Target, 37S ribosomal protein Mrp17 from Taphrinales: MVLYELICLTRAQLTDTTVREIAKTAGATVINNGGVVRSIEDWGHRVLPKPIKKYQSKHDEARYFLMRFDTNPRVQKDLSLTIKLDPRVLRHSVVKLGERLDQIQLHKQPGS

Starting binder, a nanobody numbered sequentially along its chain: EVQLVESGGGLVQAGGSLRLSCVASGITISNDIMAWYRQPPGNERDWVATIFNDRATYADSVKGRFTVSRDNAKNTLYLQMNSLEPEDTATYYCWDLDNWIWGQGTLVTVSS

Computed backbone of the complex, before any changes:
């Protein structure tokens, strides 16, 4: 088991229900494969410091949520692929926190 | 109105047992990812246990002593706490991952 942090940026215009369904799919993937979801944090709508271009559209804001979870690297890669392929997701990042609690590691909040 | 209401907290001697309840209203929790968290006095909220379908996972500090369960007919989540230790003293919260709602919390105090 490795501890990870997912930061997920969705299209800003999604309903709260749709954003929660994206988050539930991510959490259920971890749990159904024997992992643990430690937290999900709703960071709400945020104006992006740099617009994200996806599907020939510029996105000036996004809806953020963060999930901390424990799983094996294989499940983490499968989860990341599922999120990457979701057209409702503008960007995501996953950071390994468990065995690499390096003080120099990138631990800044989303919005790069 | 959607809410989660915890109950069953109180003062108990070390080695004792308590059962916490979390009653949901305005939503049905039978298919939700549900979790218990606790906040010790002066500390941050810590994850305790998660349940989804028939799968339950626990923090290392409570494994073998705590059991999470759900009664779908009563729309209620439970936390059975056995072999309580002074370190288990905290306010306990239930959380619905699907709906992103917290309960108000119930205080558990374990005296030595």
């Amino acid at each position: 088991m490795v501890l990870y942090e997912l930061i997920c940026l969705t299209r800003a215009q999604l309903t709260d229900t749709t954003v929660r369904e994206i988050a539930k799919t991510a959490g259920a993937t971890v749990i159904n494969n024997g992992g643990v979801v430690r937290s999900i944090e709703d960071w709400g709508h945020r104006v992006l410091p740099k617009p994200i271009k996806k599907y020939q559209s510029k996105h000036d804001e996004a809806r953020y949520f963060l999930m901390r979870f424990d799983t094996n690297p294989r499940v983490q890669k499968d989860l990341s692929l599922t999120i990457k392929l979701d057209p409702r997701v503008l960007r995501h990042s996953v950071v390994k926190l468990g065995e690499r609690l390096d003080q120099i590691q990138l631990h800044k909040q989303p919005g790069s | 109105e959607v809410q989660l209401v915890e109950s069953g907290g109180g003062l108990v001697q070390a080695g004792g047992s308590l059962r916490l309840s979390c009653v949901a209203s305005g939503i049905t929790i039978s298919n939700d990812i549900m979790a218990w968290y606790r906040q010790p006095p002066g500390n941050e909220r810590d994850w305790v246990a998660t349940i989804f379908n028939d799968r339950a996972t626990y923090a290392d500090s409570v494994k073998g002593r705590f059991t999470v369960s759900r009664d779908n007919a009563k729309n209620t989540l439970y936390l059975q706490m056995n072999s309580l230790e002074p370190e288990d003293t905290a306010t306990y919260y239930c959380w619905d991952l699907d709906n992103w709602i917290w309960g108000q919390g119930t205080l558990v105090t374990v005296s030595s």

Nothing here has been measured: all structures and effects on binding are a model's predictions.

## Variant 1

With the starting nanobody as the template, what does N31Q + T50I do in CDR1 and CDR2?

Result: Predicted affinity falls, and the template stays. Binder Gln31 keeps the backbone hydrogen bond that asparagine makes to target Lys24. Binder Thr50 only grazes target Ile31, whereas the more hydrophobic isoleucine rests against both Ile31 and Val37. With packing gained, the contacts do not explain the drop.

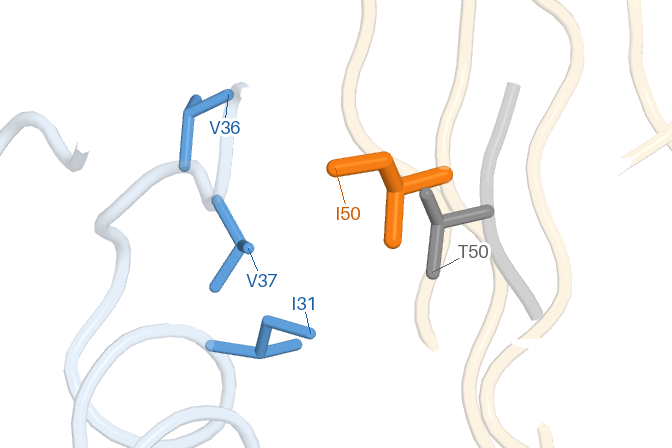
T50I, with the old side chain in gray, the new one in orange, and target Ile31, Val36 and Val37 in blue. In every panel, a dashed line is a polar contact in that particular model; only those that persist from model to model count as bonds in the text.

## Variant 2

What follows from R55Q + D98G + W100Y, in CDR2 and CDR3?

Result: Predicted affinity falls sharply, and the variant cannot be placed reliably. In the template, Arg55 hydrogen-bonds to the target backbone, Asp98 forms a salt bridge with target Lys24, and Trp100 covers target Val19, Arg20, Ala23, Ile40, Asp42 and Phe65. Glycine has no charge and tyrosine a smaller ring, so both CDR3 substitutions are plausible causes.

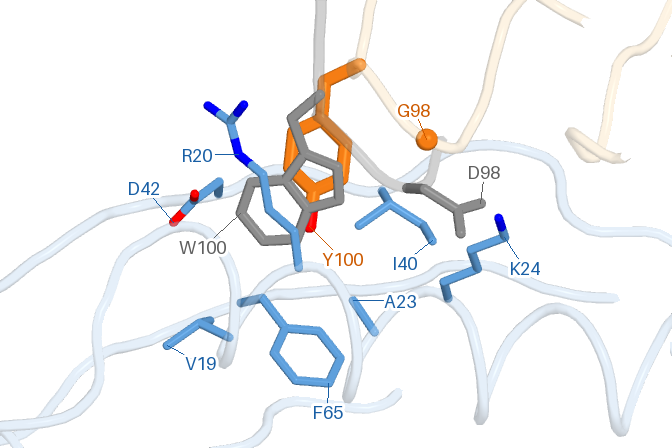
W100Y and D98G beside target Val19, Arg20, Lys24, Ile40 and Phe65.

## Variant 3

How does the binder respond to F52L + N99D?

Result: The predicted effect is strongly negative, with no dependable pose. The template's Phe52, in CDR2, lies along the target helix at Lys24, Ala28, Ile31 and Asn32, while its Asn99, in CDR3, hardly reaches target Arg20. Leucine may be a poor replacement for a broad, flat ring, although the added negative charge could also contribute.

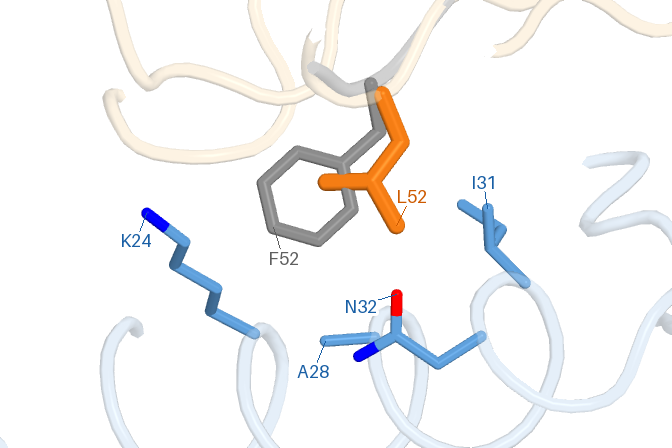
F52L laid onto the template's pose, with target Lys24, Ala28, Ile31 and Asn32.

## Variant 4

What happens with N31P + I33T + R55Q, across CDR1 and CDR2?

Result: Predicted affinity falls steeply, and the binder's placement is uncertain. Proline restricts the backbone where binder Asn31 hydrogen-bonds to target Lys24. Threonine puts a smaller, polar group where binder Ile33 meets target Lys24, Ala28 and Ile31. Either could unsettle CDR1, but neither is separated from the substitution at binder Arg55.

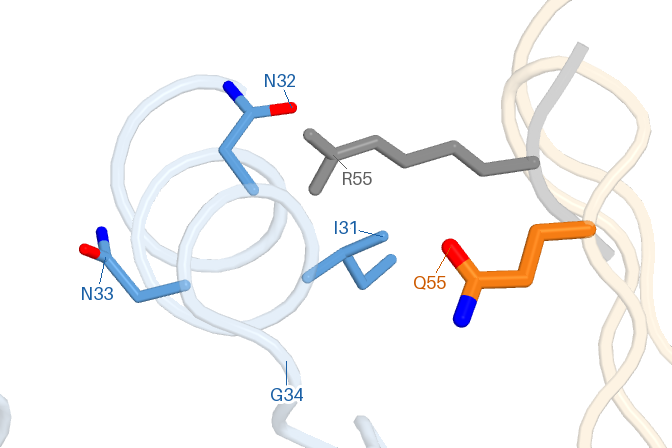
R55Q next to target Ile31, Asn32, Asn33 and Gly34.

## Variant 5

What does N53R + R55V + T57N do within CDR2?

Result: Predicted affinity is about unchanged, so the template is kept. Binder Val55 gives up arginine's hydrogen bonds to the backbone of target Ile31 and Asn32 and merely brushes Ile31. Binder position 53 still has no steady contact, and 57 remains marginal. The arginine's bonds seem dispensable, unless the other substitutions compensate.

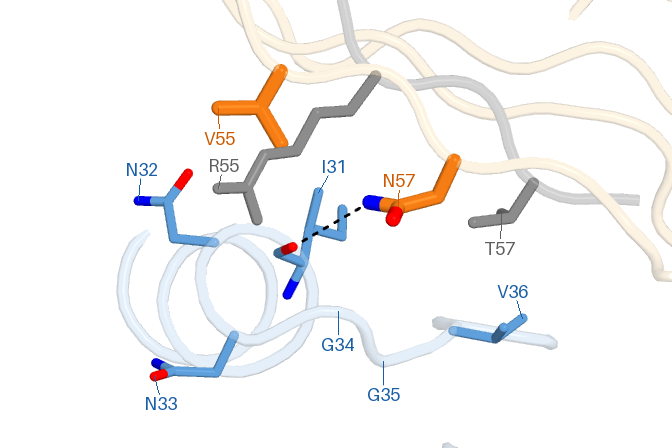
R55V and T57N along the target stretch from Ile31 to Val36.

## Variant 6

How does D54G + A56T + T57Q fare in the same loop?

Result: The predicted effect is roughly neutral, and the variant is not adopted. Longer than threonine, binder Gln57 hydrogen-bonds to the backbone of target Gly35 and leans on Val36. Meanwhile binder Phe52 loses its packing against target Lys24, which may offset that gain. Binder positions 54 and 56 make no lasting contact before or after.

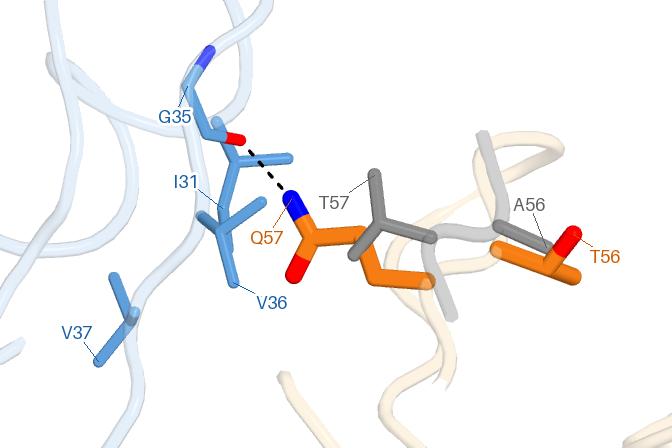
T57Q and A56T, with target Ile31, Gly35, Val36 and Val37.

## Variant 7

What comes of D32N + R55K + T57N, in CDR1 and CDR2?

Result: Predicted affinity rises, and this variant becomes the template. Binder Lys55 keeps the positive charge and the hydrogen bond to the backbone of target Asn32, but not the one to Ile31. Binder Asn32 skims target Lys24, as aspartate does, and binder position 57 trades a faint contact with target Gly35 for one with Ile31. These contacts offer no clear reason for the gain.

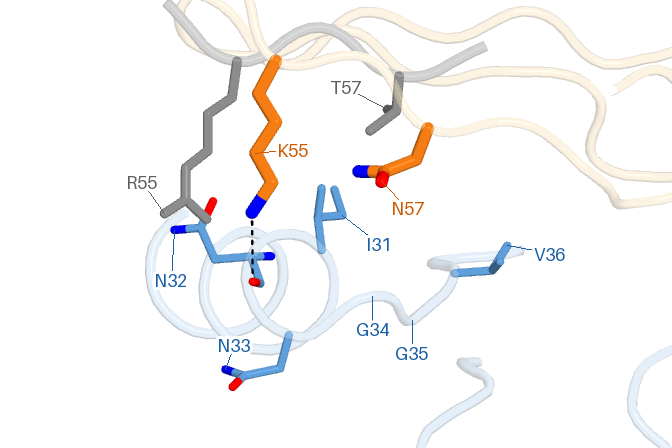
R55K and T57N beside target Ile31, Asn32, Gly35 and Val36.

## Variant 8

What is the effect of F52D + N57Q + N99E?

Result: Predicted affinity falls a long way, leaving no trustworthy pose. The template's Phe52 covers target Lys24, Ala28 and Asn32, whereas its Asn57 and Asn99 are peripheral. Aspartate is short and costly to remove from water, so putting it in place of the ring is the likeliest cause.

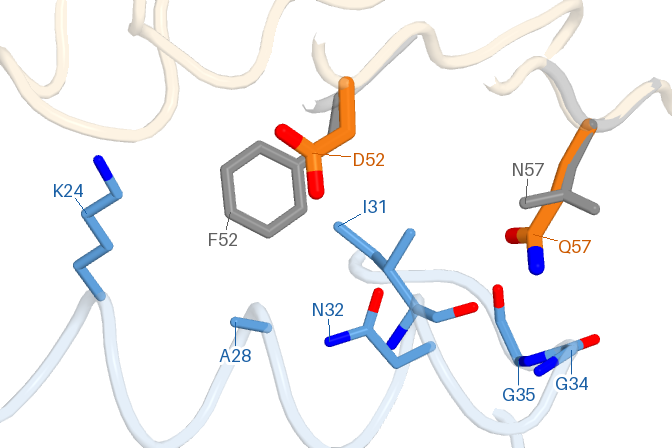
F52D and N57Q laid onto the template's pose, near target Lys24, Ala28, Ile31 and Asn32.

## Variant 9

How does I33L + A59R + D98S, one substitution per CDR, turn out?

Result: The predicted effect is large and negative. Binder Ser98 loses the salt bridge to target Lys24, and the neighbouring Leu97 also comes off that lysine. At binder position 33, leucine meets target Gly27 and Ile31 instead of Ala28 and Ile31, while position 59 stays uninvolved. Binder Trp47 and Thr50 gain contacts with the target strand, apparently too little to offset the losses on the helix.

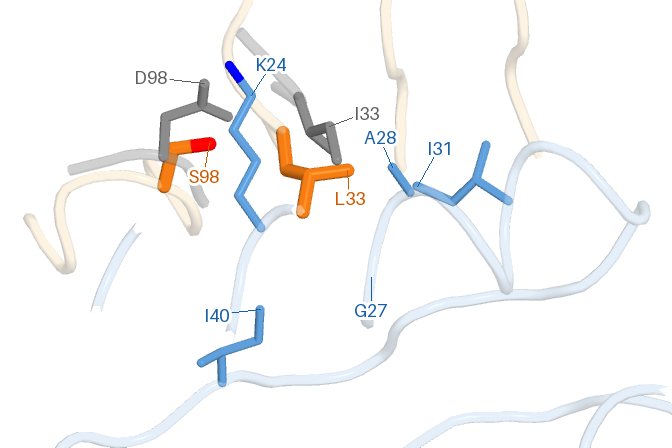
I33L and D98S, with target Lys24, Gly27, Ala28, Ile31 and Ile40.

## Variant 10

What does F52Y + A56L do in CDR2?

Result: The predicted effect is positive, and both substitutions enter the template. The pose shifts, and binder Tyr52 adds target Ile31 to phenylalanine's contacts with Lys24, Ala28 and Asn32. Tyrosine preserves the flat ring while adding a hydroxyl, which may suit this partly polar helix face. Binder Leu56, like alanine, has no steady contact, though an indirect contribution is possible.

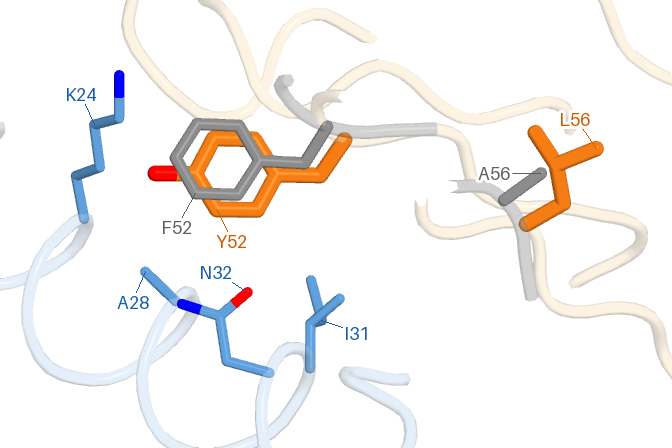
F52Y and A56L, with target Lys24, Ala28, Ile31 and Asn32.

## Variant 11

Where does T50Y + Y52L + W100E lead?

Result: Predicted affinity falls heavily, and no reliable pose emerges. The binder loses two well-packed rings, Tyr52 on the target helix and Trp100 across helix and strands. Charged glutamate probably sits badly near target Val19, Ile40 and Phe65. Tyrosine also adds bulk where binder Thr50 only just reaches target Ile31.

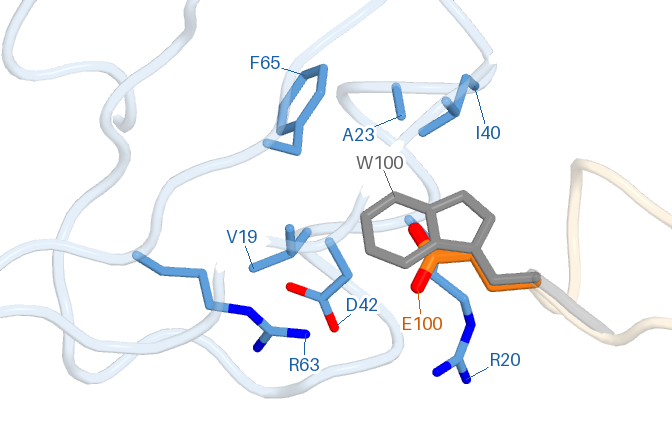
W100E laid onto the template's pose, among target Val19, Arg20, Ile40, Asp42 and Phe65.

## Variant 12

What about Y52W + D98S, in CDR2 and CDR3?

Result: The predicted effect is strongly negative. In a shifted pose, the bulkier binder Trp52 keeps target Ala28, Ile31 and Asn32 but loses Lys24. Binder Ser98 touches that lysine without a salt bridge, and binder Asn31 and Leu97 lose their contacts with it. Binder Trp100 also leaves target Val19, though Asn57 gains target Val36. The looser hold on the lysine is a likely cause, to which either substitution could contribute.

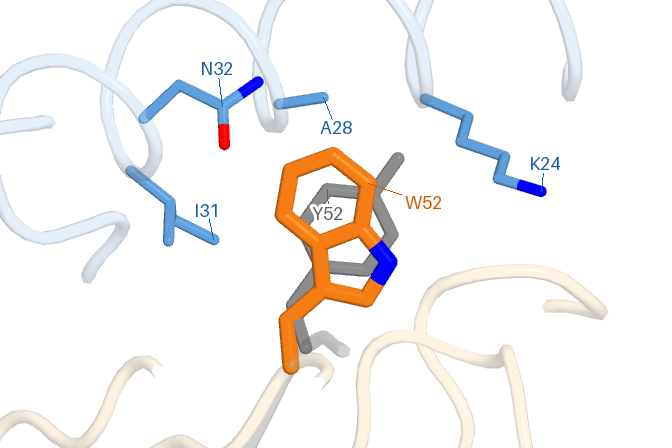
Y52W against target Lys24, Ala28, Ile31 and Asn32.

## Variant 13

What follows from N53Q + W95S + N99F, in CDR2 and CDR3?

Result: Predicted affinity rises, and all three substitutions are carried forward. Binder Ser95 gives up tryptophan's packing against target Ile40, while binder Gln53 and Phe99 only brush target Asn32 and Arg20, respectively.

The pose shifts, however. Binder Trp47 now meets target Arg38, and binder Thr50 hydrogen-bonds to the backbone of target Val37. Binder Ile33 moves from target Ala28 to Gly27, and binder Tyr52 and Lys55 stop packing against target Asn32. Removing a bulky ring may let the nanobody settle against the strand, but no single substitution can be credited.

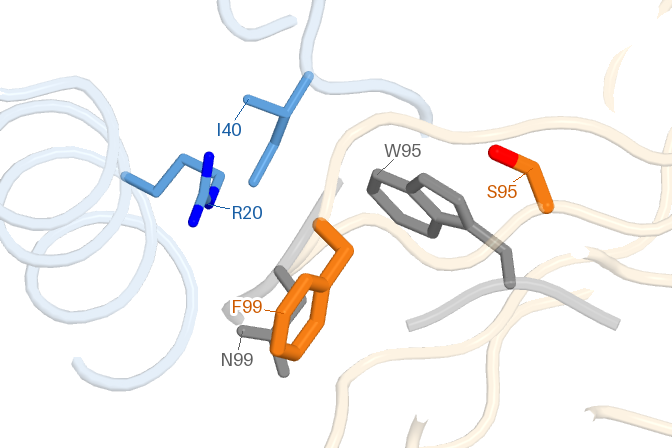
W95S and N99F, with target Arg20 and Ile40.

## Variant 14

How does the binder take N57P + L97P + D98N?

Result: Predicted affinity falls sharply, and the pose is unresolved. The template's Asn57 and Leu97 rest on target Val36 and Ile40, respectively, and prolines could distort both loops. Asparagine keeps the size of binder Asp98 but lacks the charge that pairs with target Lys24. Any of these could account for the loss.

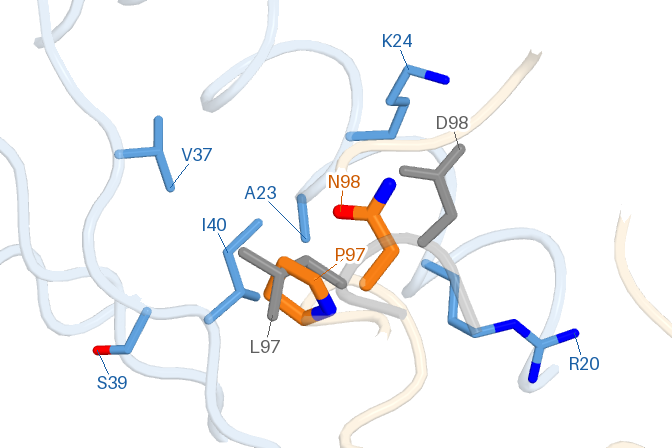
D98N and L97P laid onto the template's pose, near target Arg20, Lys24, Val37 and Ile40.

## Variant 15

What does L97F + W100N do within CDR3?

Result: A large negative effect is predicted. Binder Phe97 still meets target Ile40, but the small, polar Asn100 retains only a glancing contact with target Asp42. As the pose shifts, binder Phe99 picks up target Glu41 and Asp42, while binder Ile33 and Asp98 release target Lys24, breaking the salt bridge. This suggests that the tryptophan helps position the whole binder.

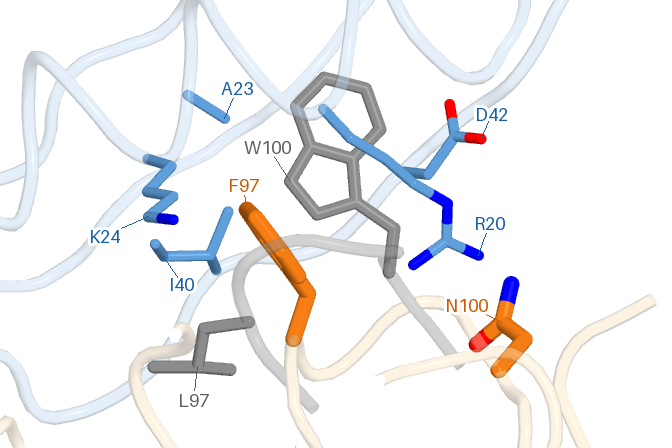
W100N and L97F, with the old binder laid onto the new pose, beside target Arg20, Lys24, Ile40 and Asp42.

## Variant 16

What comes of T50I + D98Y?

Result: Predicted affinity falls greatly. Binder Tyr98 lies against target Arg20, Glu21 and Lys24 and hydrogen-bonds to Glu21, but cannot form the salt bridge. Binder Ile50 exchanges threonine's hydrogen bond for packing against target Ile31 and Val37. Binder Phe99 gains target Arg20, while binder Leu97 and Trp100 lose target Ile40 and Val19, respectively. The new contacts appear to be worth less than those they displace.

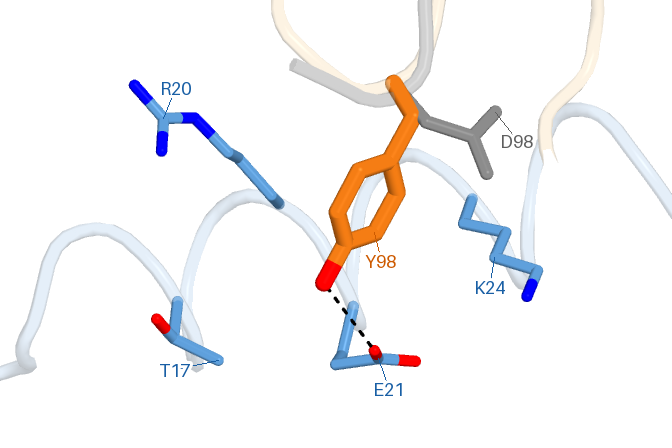
D98Y beside target Thr17, Arg20, Glu21 and Lys24.

## Variant 17

How does L97Y + D98E + W100D fare in CDR3?

Result: The predicted effect is strongly negative, with no credible pose. Aspartate replaces the ring of binder Trp100 with a charge that may be repelled by target Asp42. Binder Glu98 keeps the charge for target Lys24 on a longer arm, and binder Tyr97 enlarges the side chain facing target Ile40. Losing the tryptophan could be enough, so the other two cannot be judged.

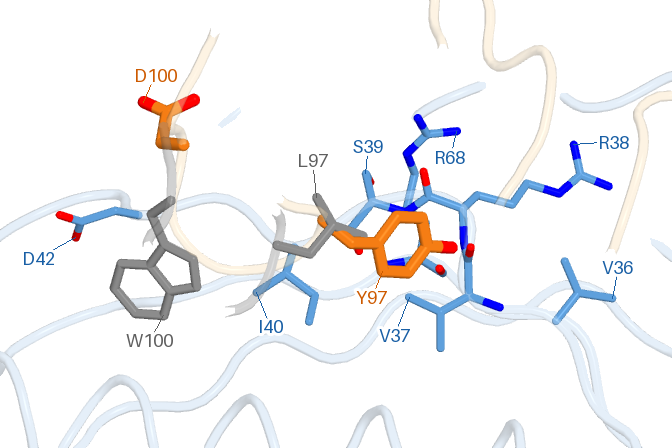
W100D and L97Y laid onto the template's pose, near target Val37, Arg38, Ile40 and Asp42.

## The best design

Variant 13 is the best overall, with predicted affinity far above the start and a confidently modelled interface. It carries D32N + F52Y + N53Q + R55K + A56L + T57N + W95S + N99F.

Its sequence: EVQLVESGGGLVQAGGSLRLSCVASGITISNNIMAWYRQPPGNERDWVATIYQDKLNYADSVKGRFTVSRDNAKNTLYLQMNSLEPEDTATYYCSDLDFWIWGQGTLVTVSS

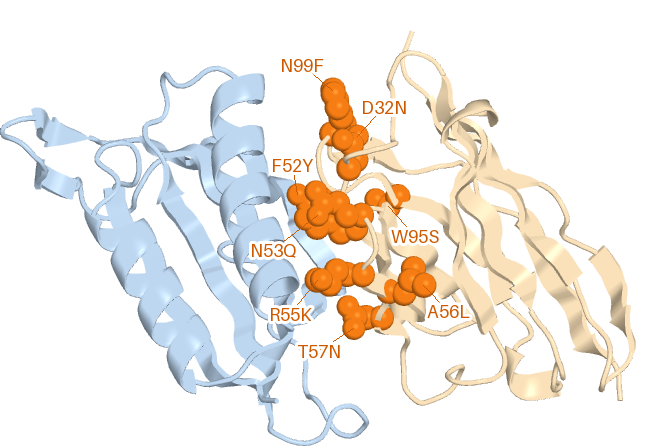
The final complex, with the target in pale blue, the binder in pale orange, and side chains that differ from the start as orange spheres.

## What this target wants

The predictions favor three binder anchors. Trp100 spreads a large ring over the patch around target Val19, Ala23, Ile40 and Phe65. Asp98 offers a negative charge to target Lys24. At position 52, a single aromatic ring, tyrosine in the best design, lies along target Lys24, Ala28 and Ile31.

Around these, the aliphatic binder residues Ile33 and Leu97 cover the target helix and Ile40, respectively. Framework Tyr37 and Trp47 engage the target strand from Val36 to Arg38, whose backbone hydrogen-bonds with binder Tyr37 and Thr50. Binder positions 53 to 57 accept varied side chains, and position 95 can be small.

The predictions disfavor shrinking or charging binder position 100, neutralizing 98, replacing the ring at 52 with leucine, aspartate or tryptophan, putting isoleucine at 50, and adding prolines to the contacting loops. Each of these comes with other substitutions, so the warnings are inferences from recurring patterns. Preserving the anchors appears to matter more for predicted affinity than adding contacts.